User: The target is a quercetin dioxygenase-like cupin family protein from Paracandidimonas soli.

Target sequence: MKSISKLLGILGLAALVPLAQAYDSSKGDFLLQADQLQWEASAKTQRQLVHEDSAYRVKTVRLRIPPNTDLPPHGVKNGYFIATVISGTLQVGFGKTFEDGGLKTLPPGGVFSHPDSQEHYARTGAEPVVLQVTIIEGEKPEQRHAH

Starting antibody Fv, with its heavy chain (HC) and light chain (LC) each numbered sequentially: VH: DVQLQESGPSLVKPSQTLSLTCSVTGDSITSGMWSWIRKFPGNRLEYMGYVDYSGDSDYNPSLKSRISITRDTSKNQYYLDLNSVTTEDTATYYCANLLNHYWGQGTLVTVSA VL: DIVLTQSPATLSVTPGNSVSLSCRASQSVGKTLHWYQQKSHESPRLLIKYASQRHSGIPSRFSGSGSGTDFTLSINSVETEDFGMYFCQQALQLPYTFGGGTKLEIK

Modelled complex:
């Protein structure tokens, strides 16, 4: 049937567009399944690059923190972040000195952030913790100084 | 823009310690993972190790007995010390932040009597 | 350590022709394999990350494919500035490891 063949041909052409083709950033759309994300070694943790866009100065990663791990105070420089617990239970505290008494328990779905003048520290228990972190970078120094 | 620059001697005698400095501008070494990589004559690349945002270091097992990577956050610099060098340590040494895709220009170090 | 084996060691090509470079891993690295170019007297330049994602600013004549243990870098219509060394690197586990390189030279 001509109309069915046309529809199948159009879908067939769209389906034949290489799956290896990068997402079309001109549209701004993306969709990723969890098993499409790639783990990469990163010092004490593993990370997955989820999304990054230099025009919006945004990056989203997932971090897997091994069990029984302390992460010393740290934060973003000249920027902002939001972290969400995807799996496991994180202990998180705020400040530039790791203090056991400052740790708060943050189960899955929990969210934390702080300004770039502040730092946070963290601890995992018997289970690994996966966080999703979105980082927004501040304006580049040369652009600000060019005024 | 982030820049990494290696500095140190270009000639070291066998059995001495090779010491190099990486100076970082445009980013803080208190975040991320900061590495040393070397390229031997014949173009073989070897990952040597890192110092991380917490000041902890870890090394390629092949070098573990001879290597130290440290940092000075007040100078925004990190360092390579490789002890007991031989002529087989002759290489171009790079500092790098591979997660953010930054490389220094490299410095050739020749180990010879 | 994960051993990466690149072939061929040297590839002679006339500008305008297309080439493919191979990298094989001793165990699966999924897609966590990166490709670098290094010209004489320069530092390595990232071309392709995660097997197939072109890094920002890299010309579209460079492309990557593969997963697991077998990976390919393709250069469509080689230009004179493309001659130099090409390395693959796995980033799945530490220590990171690099392939032995492929030298791309003018025929």
């Amino acid at each position: 049937m001509k109309s069915i063949s046309k529809l199948l041909g159009i879908l067939g052409l769209a389906a034949l567009v290489p799956l290896a083709q990068a997402y079309d950033s001109s549209k701004g759309d993306f969709l990723l399944q969890a098993d499409q994300l790639q783990w990469e070694a990163s010092a004490k943790t593993q990370r997955q690059l989820v999304h990054e866009d230099s025009a919006y100065r945004v990056k989203t990663v997932r971090l897997r923190i091994p069990p029984n791990t302390d992460l010393p105070p740290h934060g973003v420089k000249n920027g902002y972040f939001i972290a969400t617990v995807i799996s496991g239970t994180l202990q998180v505290g705020f400040g530039k000195t790791f203090e056991d008494g400052g740790l708060k328990t943050l189960p899955p779905g929990g969210v934390f952030s702080h300004p770039d003048s502040q730092e946070h520290y963290a601890r995992t228990g018997a289970e690994p913790v996966v966080l999703q972190v979105t980082i927004i970078e501040g304006e580049k120094p040369e652009q600000r100084h060019a005024h | 823009d982030v820049q990494l620059q290696e500095s140190g001697p270009s000639l070291v005698k066998p059995s001495q310690t090779l010491s190099l400095t990486c100076s970082v501008t445009g980013d803080s070494i208190t975040s991320g993972m900061w590495s040393w990589i070397r390229k031997f004559p014949g173009n073989r690349l070897e990952y040597m190790g890192y110092v991380d945002y917490s000041g902890d270091s870890d090394y390629n097992p092949s070098l573990k007995s001879r290597i130290s990577i440290t940092r000075d956050t007040s100078k925004n610099q990190y360092y390579l010390d490789l002890n007991s060098v031989t002529t087989e340590d002759t290489a171009t040494y790079y500092c790098a932040n591979l997660l953010n895709h930054y490389w220094g220009q490299g410095t050739l170090v020749t180990v010879s009597a | 350590d994960i051993v990466l084996t690149q072939s061929p060691a040297t590839l002679s090509v006339t500008p305008g022709n297309s080439v493919s470079l191979s990298c094989r891993a001793s165990q699966s690295v999924g897609k966590t394999l990166h490709w670098y170019q290094q010209k004489s007297h320069e530092s390595p330049r990232l071309l392709i990350k995660y097997a197939s994602q072109r890094h920002s600013g890299i010309p579209s004549r460079f492309s990557g494919s593969g997963s697991g243990t077998d990976f390919t870098l393709s250069i469509n219509s080689v230009e004179t500035e493309d001659f130099g060394m090409y390395f693959c690197q796995q980033a799945l586990q530490l220590p990171y490891t690099f392939g032995g390189g492929t030298k791309l030279e003018i025929k």

Expert: All structures and binding effects discussed here are computed predictions that no experiment has tested.

User: What does HC S28T/Y50M with LC Y50A/L92I do?

Expert: The modelled interaction gets much weaker than at the start. LC Tyr50 originally hydrogen-bonds to target Glu40 and lies against target Gln38 and Leu49, while HC Tyr50 rests on target Ala43. Losing these rings plausibly hurts, but the design has no reliable pose, and no mutation can be singled out.

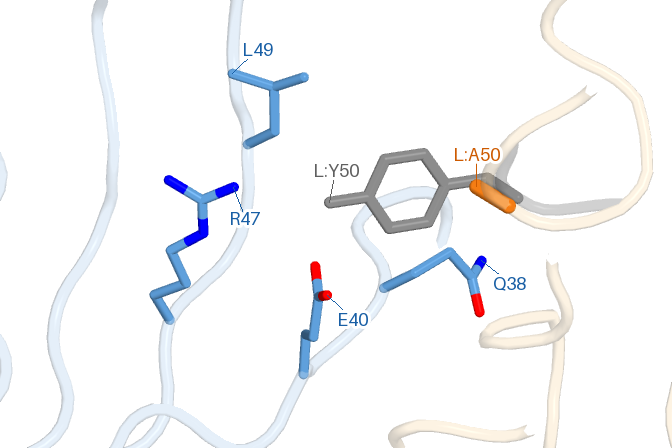
LC Y50A is overlaid on the earlier pose near target Gln38, Glu40, Arg47 and Leu49, with the old side chain gray, the new one orange and target residues blue. Each close-up shows one of several predicted models, with close polar atoms joined by dashes; a bond that most other predictions lack is treated as absent in the text.

User: What about HC S31Y with LC L94Y/Y96D?

Expert: Predicted binding is far weaker, and the antibody's placement is uncertain. In the starting design, HC Ser31 only grazes target Gly75, LC Leu94 contacts target Ala41, and LC Tyr96 hydrogen-bonds to that alanine's backbone. Aspartate may lose this bond and repel nearby target Glu40.

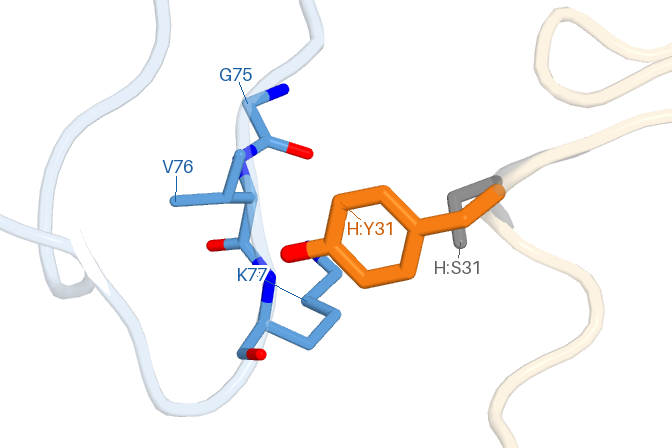
HC S31Y is overlaid on the earlier pose beside target Gly75, Val76 and Lys77.

User: How does HC S28K/L99F with LC L92N/Y96R fare?

Expert: It greatly weakens the modelled interaction, leaving no dependable pose. HC Leu99 fits against target Glu40, Ser42 and Arg47, where phenylalanine may be too bulky. HC Ser28 touches target Lys77, which could repel an incoming lysine.

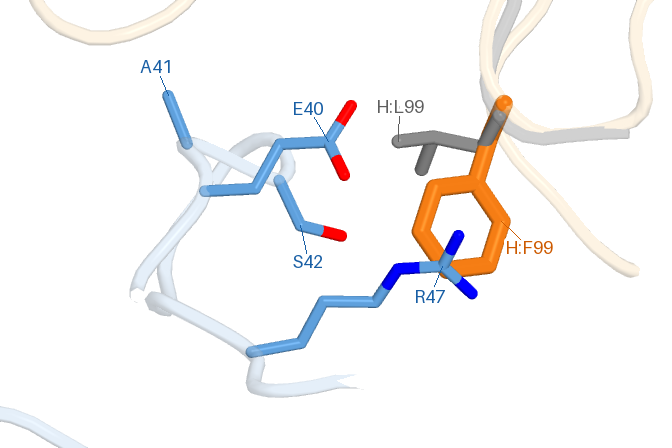
HC L99F is overlaid on the earlier pose among target Glu40, Ala41, Ser42 and Arg47.

User: And LC L92K alone?

Expert: The modelled interaction becomes much weaker. LC Leu92 only brushes target Trp39, Glu40 and Ala41, and the mutant cannot be placed reliably, so the contacts do not explain the loss.

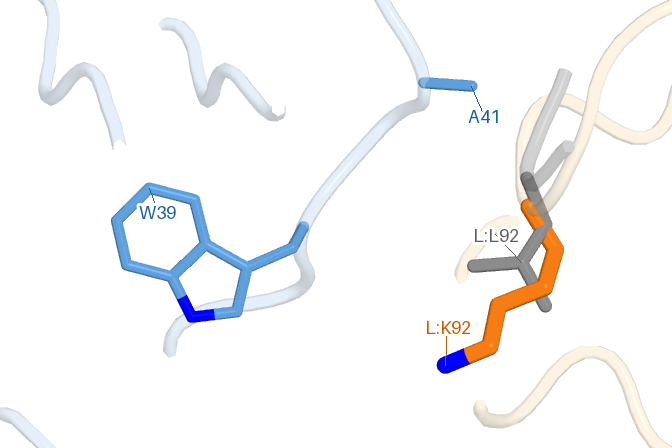
LC L92K is shown with target Trp39 and Ala41.

User: What happens with HC S28Q/Y50F and LC K49Y/A91I?

Expert: Predicted binding weakens sharply, with no settled arrangement. LC Ala91 sits against target Glu40, and its backbone hydrogen-bonds to the backbone of target Ala41. A branched isoleucine could crowd that close pairing, though the other mutations may contribute.

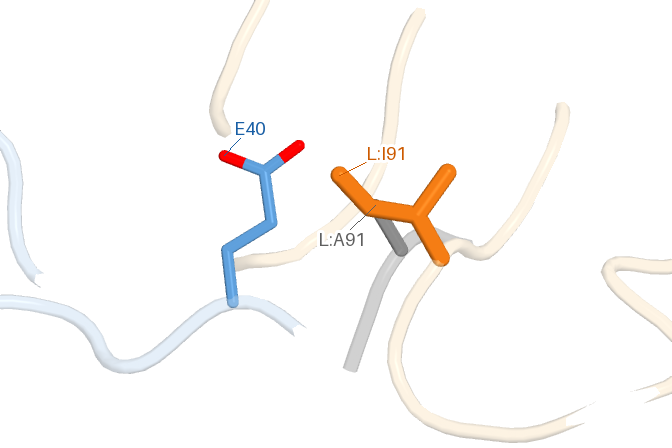
LC A91I is overlaid on the earlier pose next to target Glu40.

User: What about HC S31T/L99N with LC G30N?

Expert: The modelled interaction gets stronger, and this becomes the running best. Like the leucine, HC Asn99 contacts target Ser42 and Arg47 and bonds to that arginine through its own backbone. It adds hydrogen bonds to target Glu40, Ser42 and the Ala41 backbone, suggesting that an amide suits this polar patch better than a hydrocarbon.

Elsewhere, HC Tyr53 gains contact with target Leu71, and HC Asn100 bonds to target Arg47. HC Thr31 and LC Asn30 remain peripheral, so HC Asn99 is the likeliest contributor, although it is not tested alone.

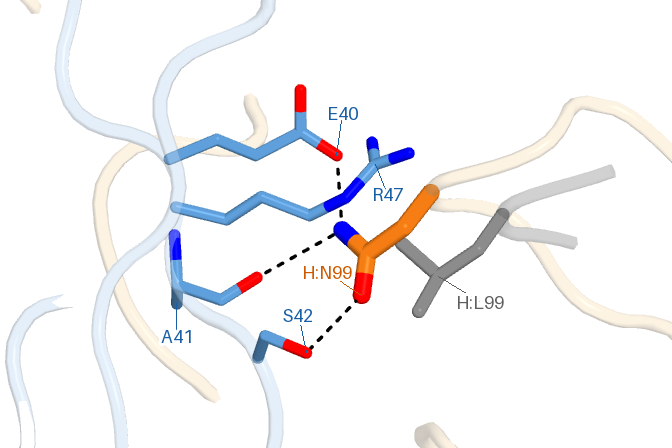
HC L99N is shown among target Glu40, Ala41, Ser42 and Arg47.

User: On that design, what does LC A91G do?

Expert: It makes the modelled interaction much weaker. Glycine keeps the backbone bond to target Ala41 but loses alanine's packing against target Glu40. The missing methyl group, or a looser backbone, may be costly in these surroundings.

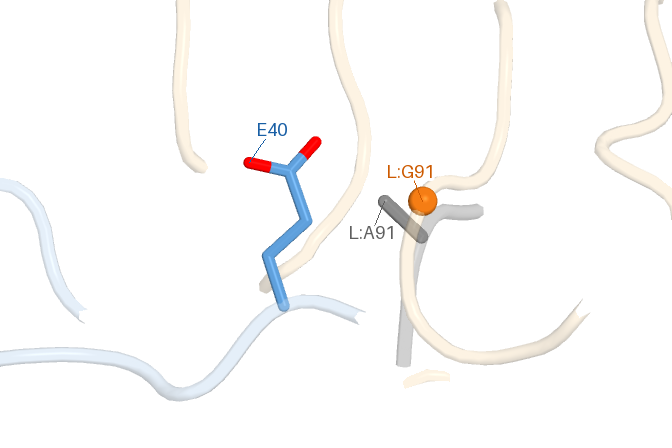
LC A91G is shown beside target Glu40.

User: And HC T30Q?

Expert: Predicted binding is essentially unchanged, so the running best keeps threonine. HC Thr30 skims target His74. The longer glutamine also reaches target Lys77 and Glu119, but makes no firm contact.

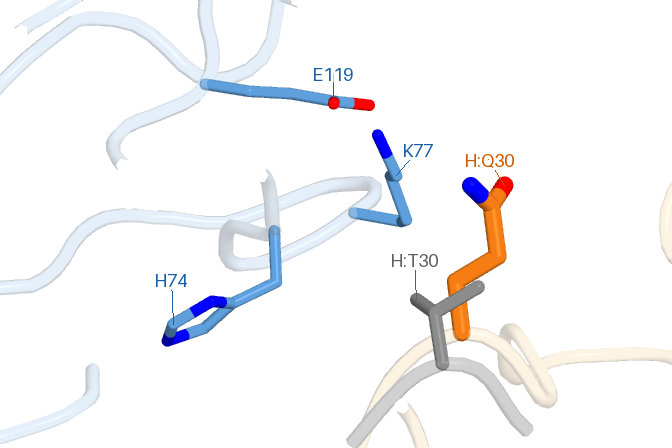
HC T30Q is shown near target His74, Lys77 and Glu119.

User: How does LC V29I/A91G/L92K/Y96K fare?

Expert: The modelled interaction strengthens, and all four mutations enter the running best. LC Lys96 preserves tyrosine's hydrogen bond to the target Ala41 backbone and adds a salt bridge to target Glu40, while HC Asn99 loses its bond to that glutamate. LC Gly91 retains only its backbone bond, LC Lys92 stays marginal, and LC Ile29 makes no steady target contact.

Both LC A91G and LC L92K hurt badly alone in earlier backgrounds, so context matters. The salt bridge may outweigh their cost, or glycine may make room for LC Lys96, but neither idea is tested separately.

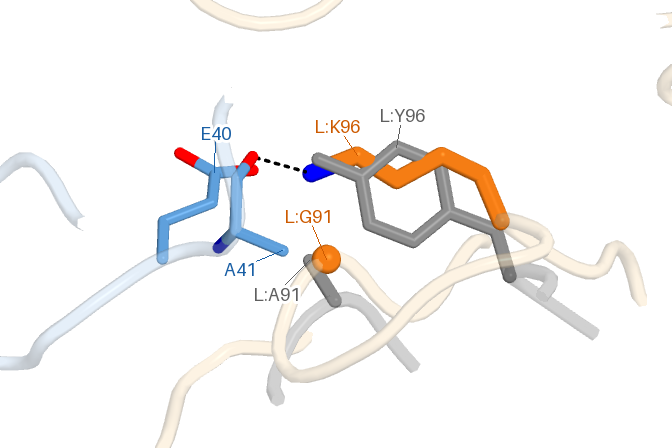
LC A91G/Y96K is shown with target Glu40 and Ala41.

User: What does LC Q93R do from there?

Expert: The predicted interaction is far weaker. LC Gln93 only grazes target Ala41, and the arginine design has no trustworthy pose. Another positive charge near LC Lys92 and Lys96 may be unfavorable, though the contacts do not establish this.

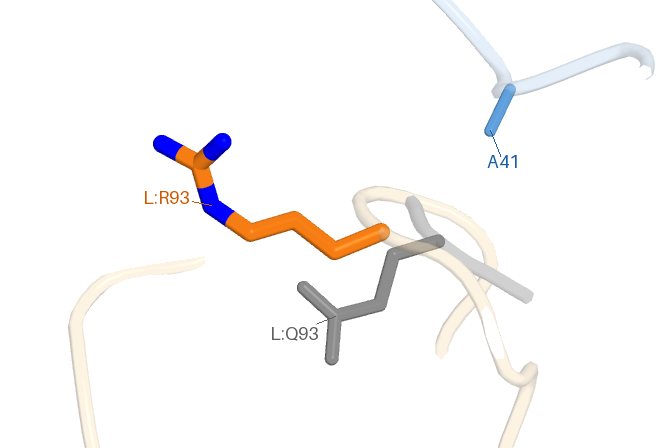
LC Q93R is shown near target Ala41.

User: What about HC T31R/N99A with LC K49R/K96L?

Expert: Modelled binding gets much weaker, and the new contacts are uncertain. Alanine cannot make the side-chain hydrogen bonds that HC Asn99 offers target Ala41 and Ser42, and leucine cannot form a salt bridge to target Glu40. The other mutations may disturb HC Thr31 against target His74 and the salt bridge from LC Lys49 to target Glu52.

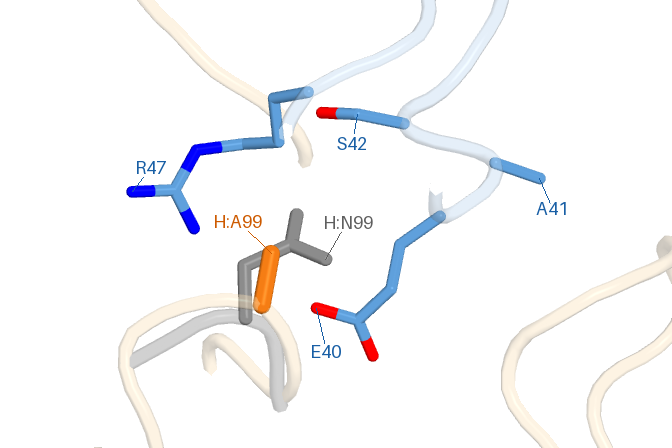
HC N99A is shown among target Glu40, Ala41, Ser42 and Arg47.

User: And HC Y50W/Y53L/D56Y with LC L94R?

Expert: The modelled interaction weakens greatly, with no clear binding geometry. In the running best, HC Asp56 pairs with target Lys44, and HC Tyr53 lies across target Thr45, Leu71 and Pro72. The mutations remove that charge and that ring. They also enlarge HC Tyr50 and LC Leu94, which both touch target Ala43, so crowding could contribute.

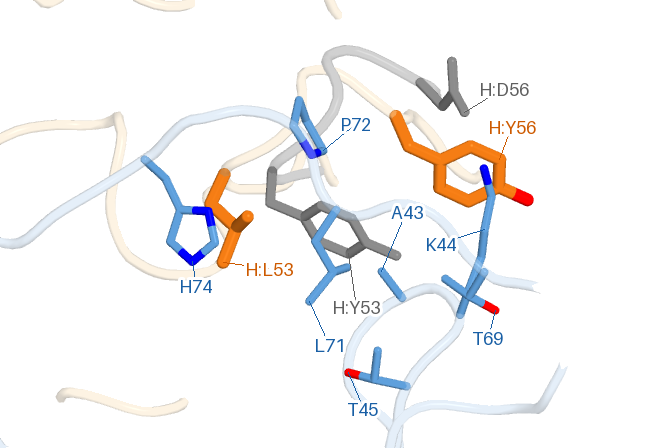
HC Y53L/D56Y is overlaid on the earlier pose near target Lys44, Thr45, Leu71 and Pro72.

User: How about HC D27L/Y50L/D52V with LC Y50F?

Expert: Predicted binding is much weaker, and no reliable pose emerges. Phenylalanine lacks the hydroxyl through which LC Tyr50 bonds to target Glu40, and replacing HC Tyr50 and Asp52 may spoil the fit around target Ala43. Any relief of repulsion between HC Asp27 and target Glu137 appears insufficient to compensate.

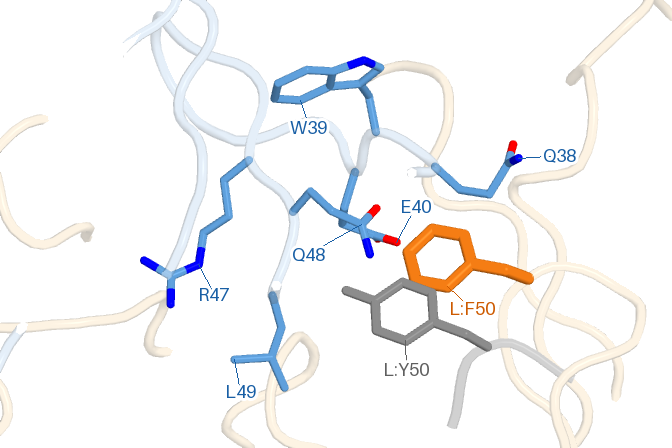
LC Y50F is shown with target Gln38, Glu40, Arg47 and Leu49.

User: What does LC Y50D do alone?

Expert: It weakens the modelled interaction. Aspartate still touches target Gln38 but loses the packing against target Leu49 and the hydrogen bond to target Glu40. HC Asn100 also loses its bond to target Lys59. A short acid seems a poor substitute for a ring that reaches both a hydrophobic side chain and a carboxylate.

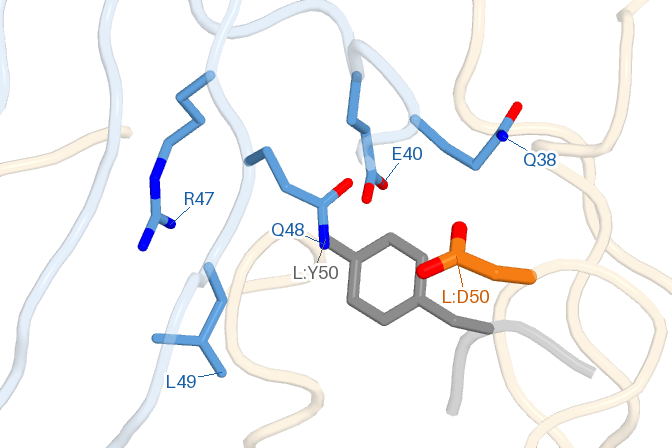
LC Y50D is shown with target Gln38, Glu40, Arg47 and Leu49.

User: And LC Q93E?

Expert: The modelled interaction gets stronger, making this the running best. Glutamate only brushes target Ala41, as glutamine does, so direct contacts do not explain the gain. Given the loss with arginine here, a reasonable inference is that negative charge helps balance the nearby LC lysines.

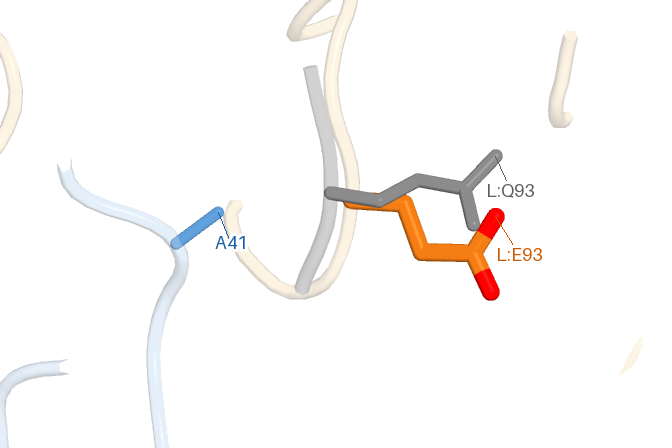
LC Q93E is shown near target Ala41.

User: Which design is best overall?

Expert: It is the one carrying HC S31T/L99N and LC V29I/G30N/A91G/L92K/Q93E/Y96K. Its interface is confidently modelled, and its predicted interaction is far stronger than the starting design's.

Final sequence: VH: DVQLQESGPSLVKPSQTLSLTCSVTGDSITTGMWSWIRKFPGNRLEYMGYVDYSGDSDYNPSLKSRISITRDTSKNQYYLDLNSVTTEDTATYYCANLNNHYWGQGTLVTVSA VL: DIVLTQSPATLSVTPGNSVSLSCRASQSINKTLHWYQQKSHESPRLLIKYASQRHSGIPSRFSGSGSGTDFTLSINSVETEDFGMYFCQQGKELPKTFGGGTKLEIK

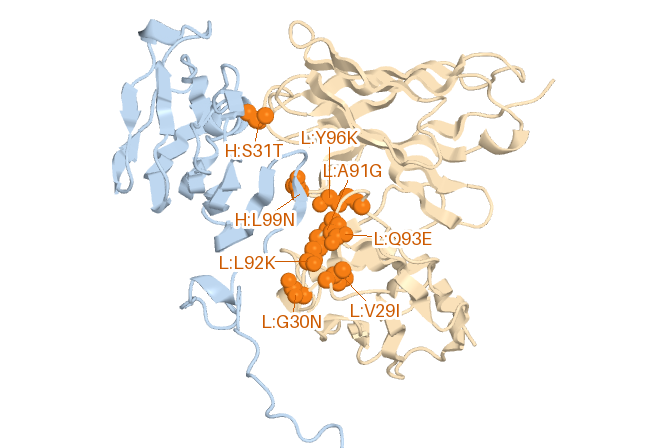
The final complex shows the target in pale blue and the binder in pale orange, with side chains that differ from the start as orange spheres.

User: What does this target want from a binder?

Expert: The predictions favor polar partners for target Glu40, Ala41 and Ser42: a positive charge at LC 96, a compact amide at HC 99, and a ring with a hydroxyl at LC 50. A small residue at LC 91 pairs with the target backbone, although glycine is favored only alongside its accompanying mutations.

Around this center, the models retain acidic HC Asp52 and Asp56 against target Lys44, LC Lys49 against target Glu52, and HC Asn100 bonding to target Arg47 and Lys59. HC Tyr53 covers target Leu71 and Pro72, while HC Met33, HC Tyr50 and LC Leu94 surround target Ala43.

The predictions favor glutamate and disfavor arginine at LC 93, and they disfavor aspartate at LC 50. More tentatively, since those mutations come in groups, they favor avoiding bulk at LC 91 and HC 99, and avoiding an acid or a purely hydrophobic side chain at LC 96.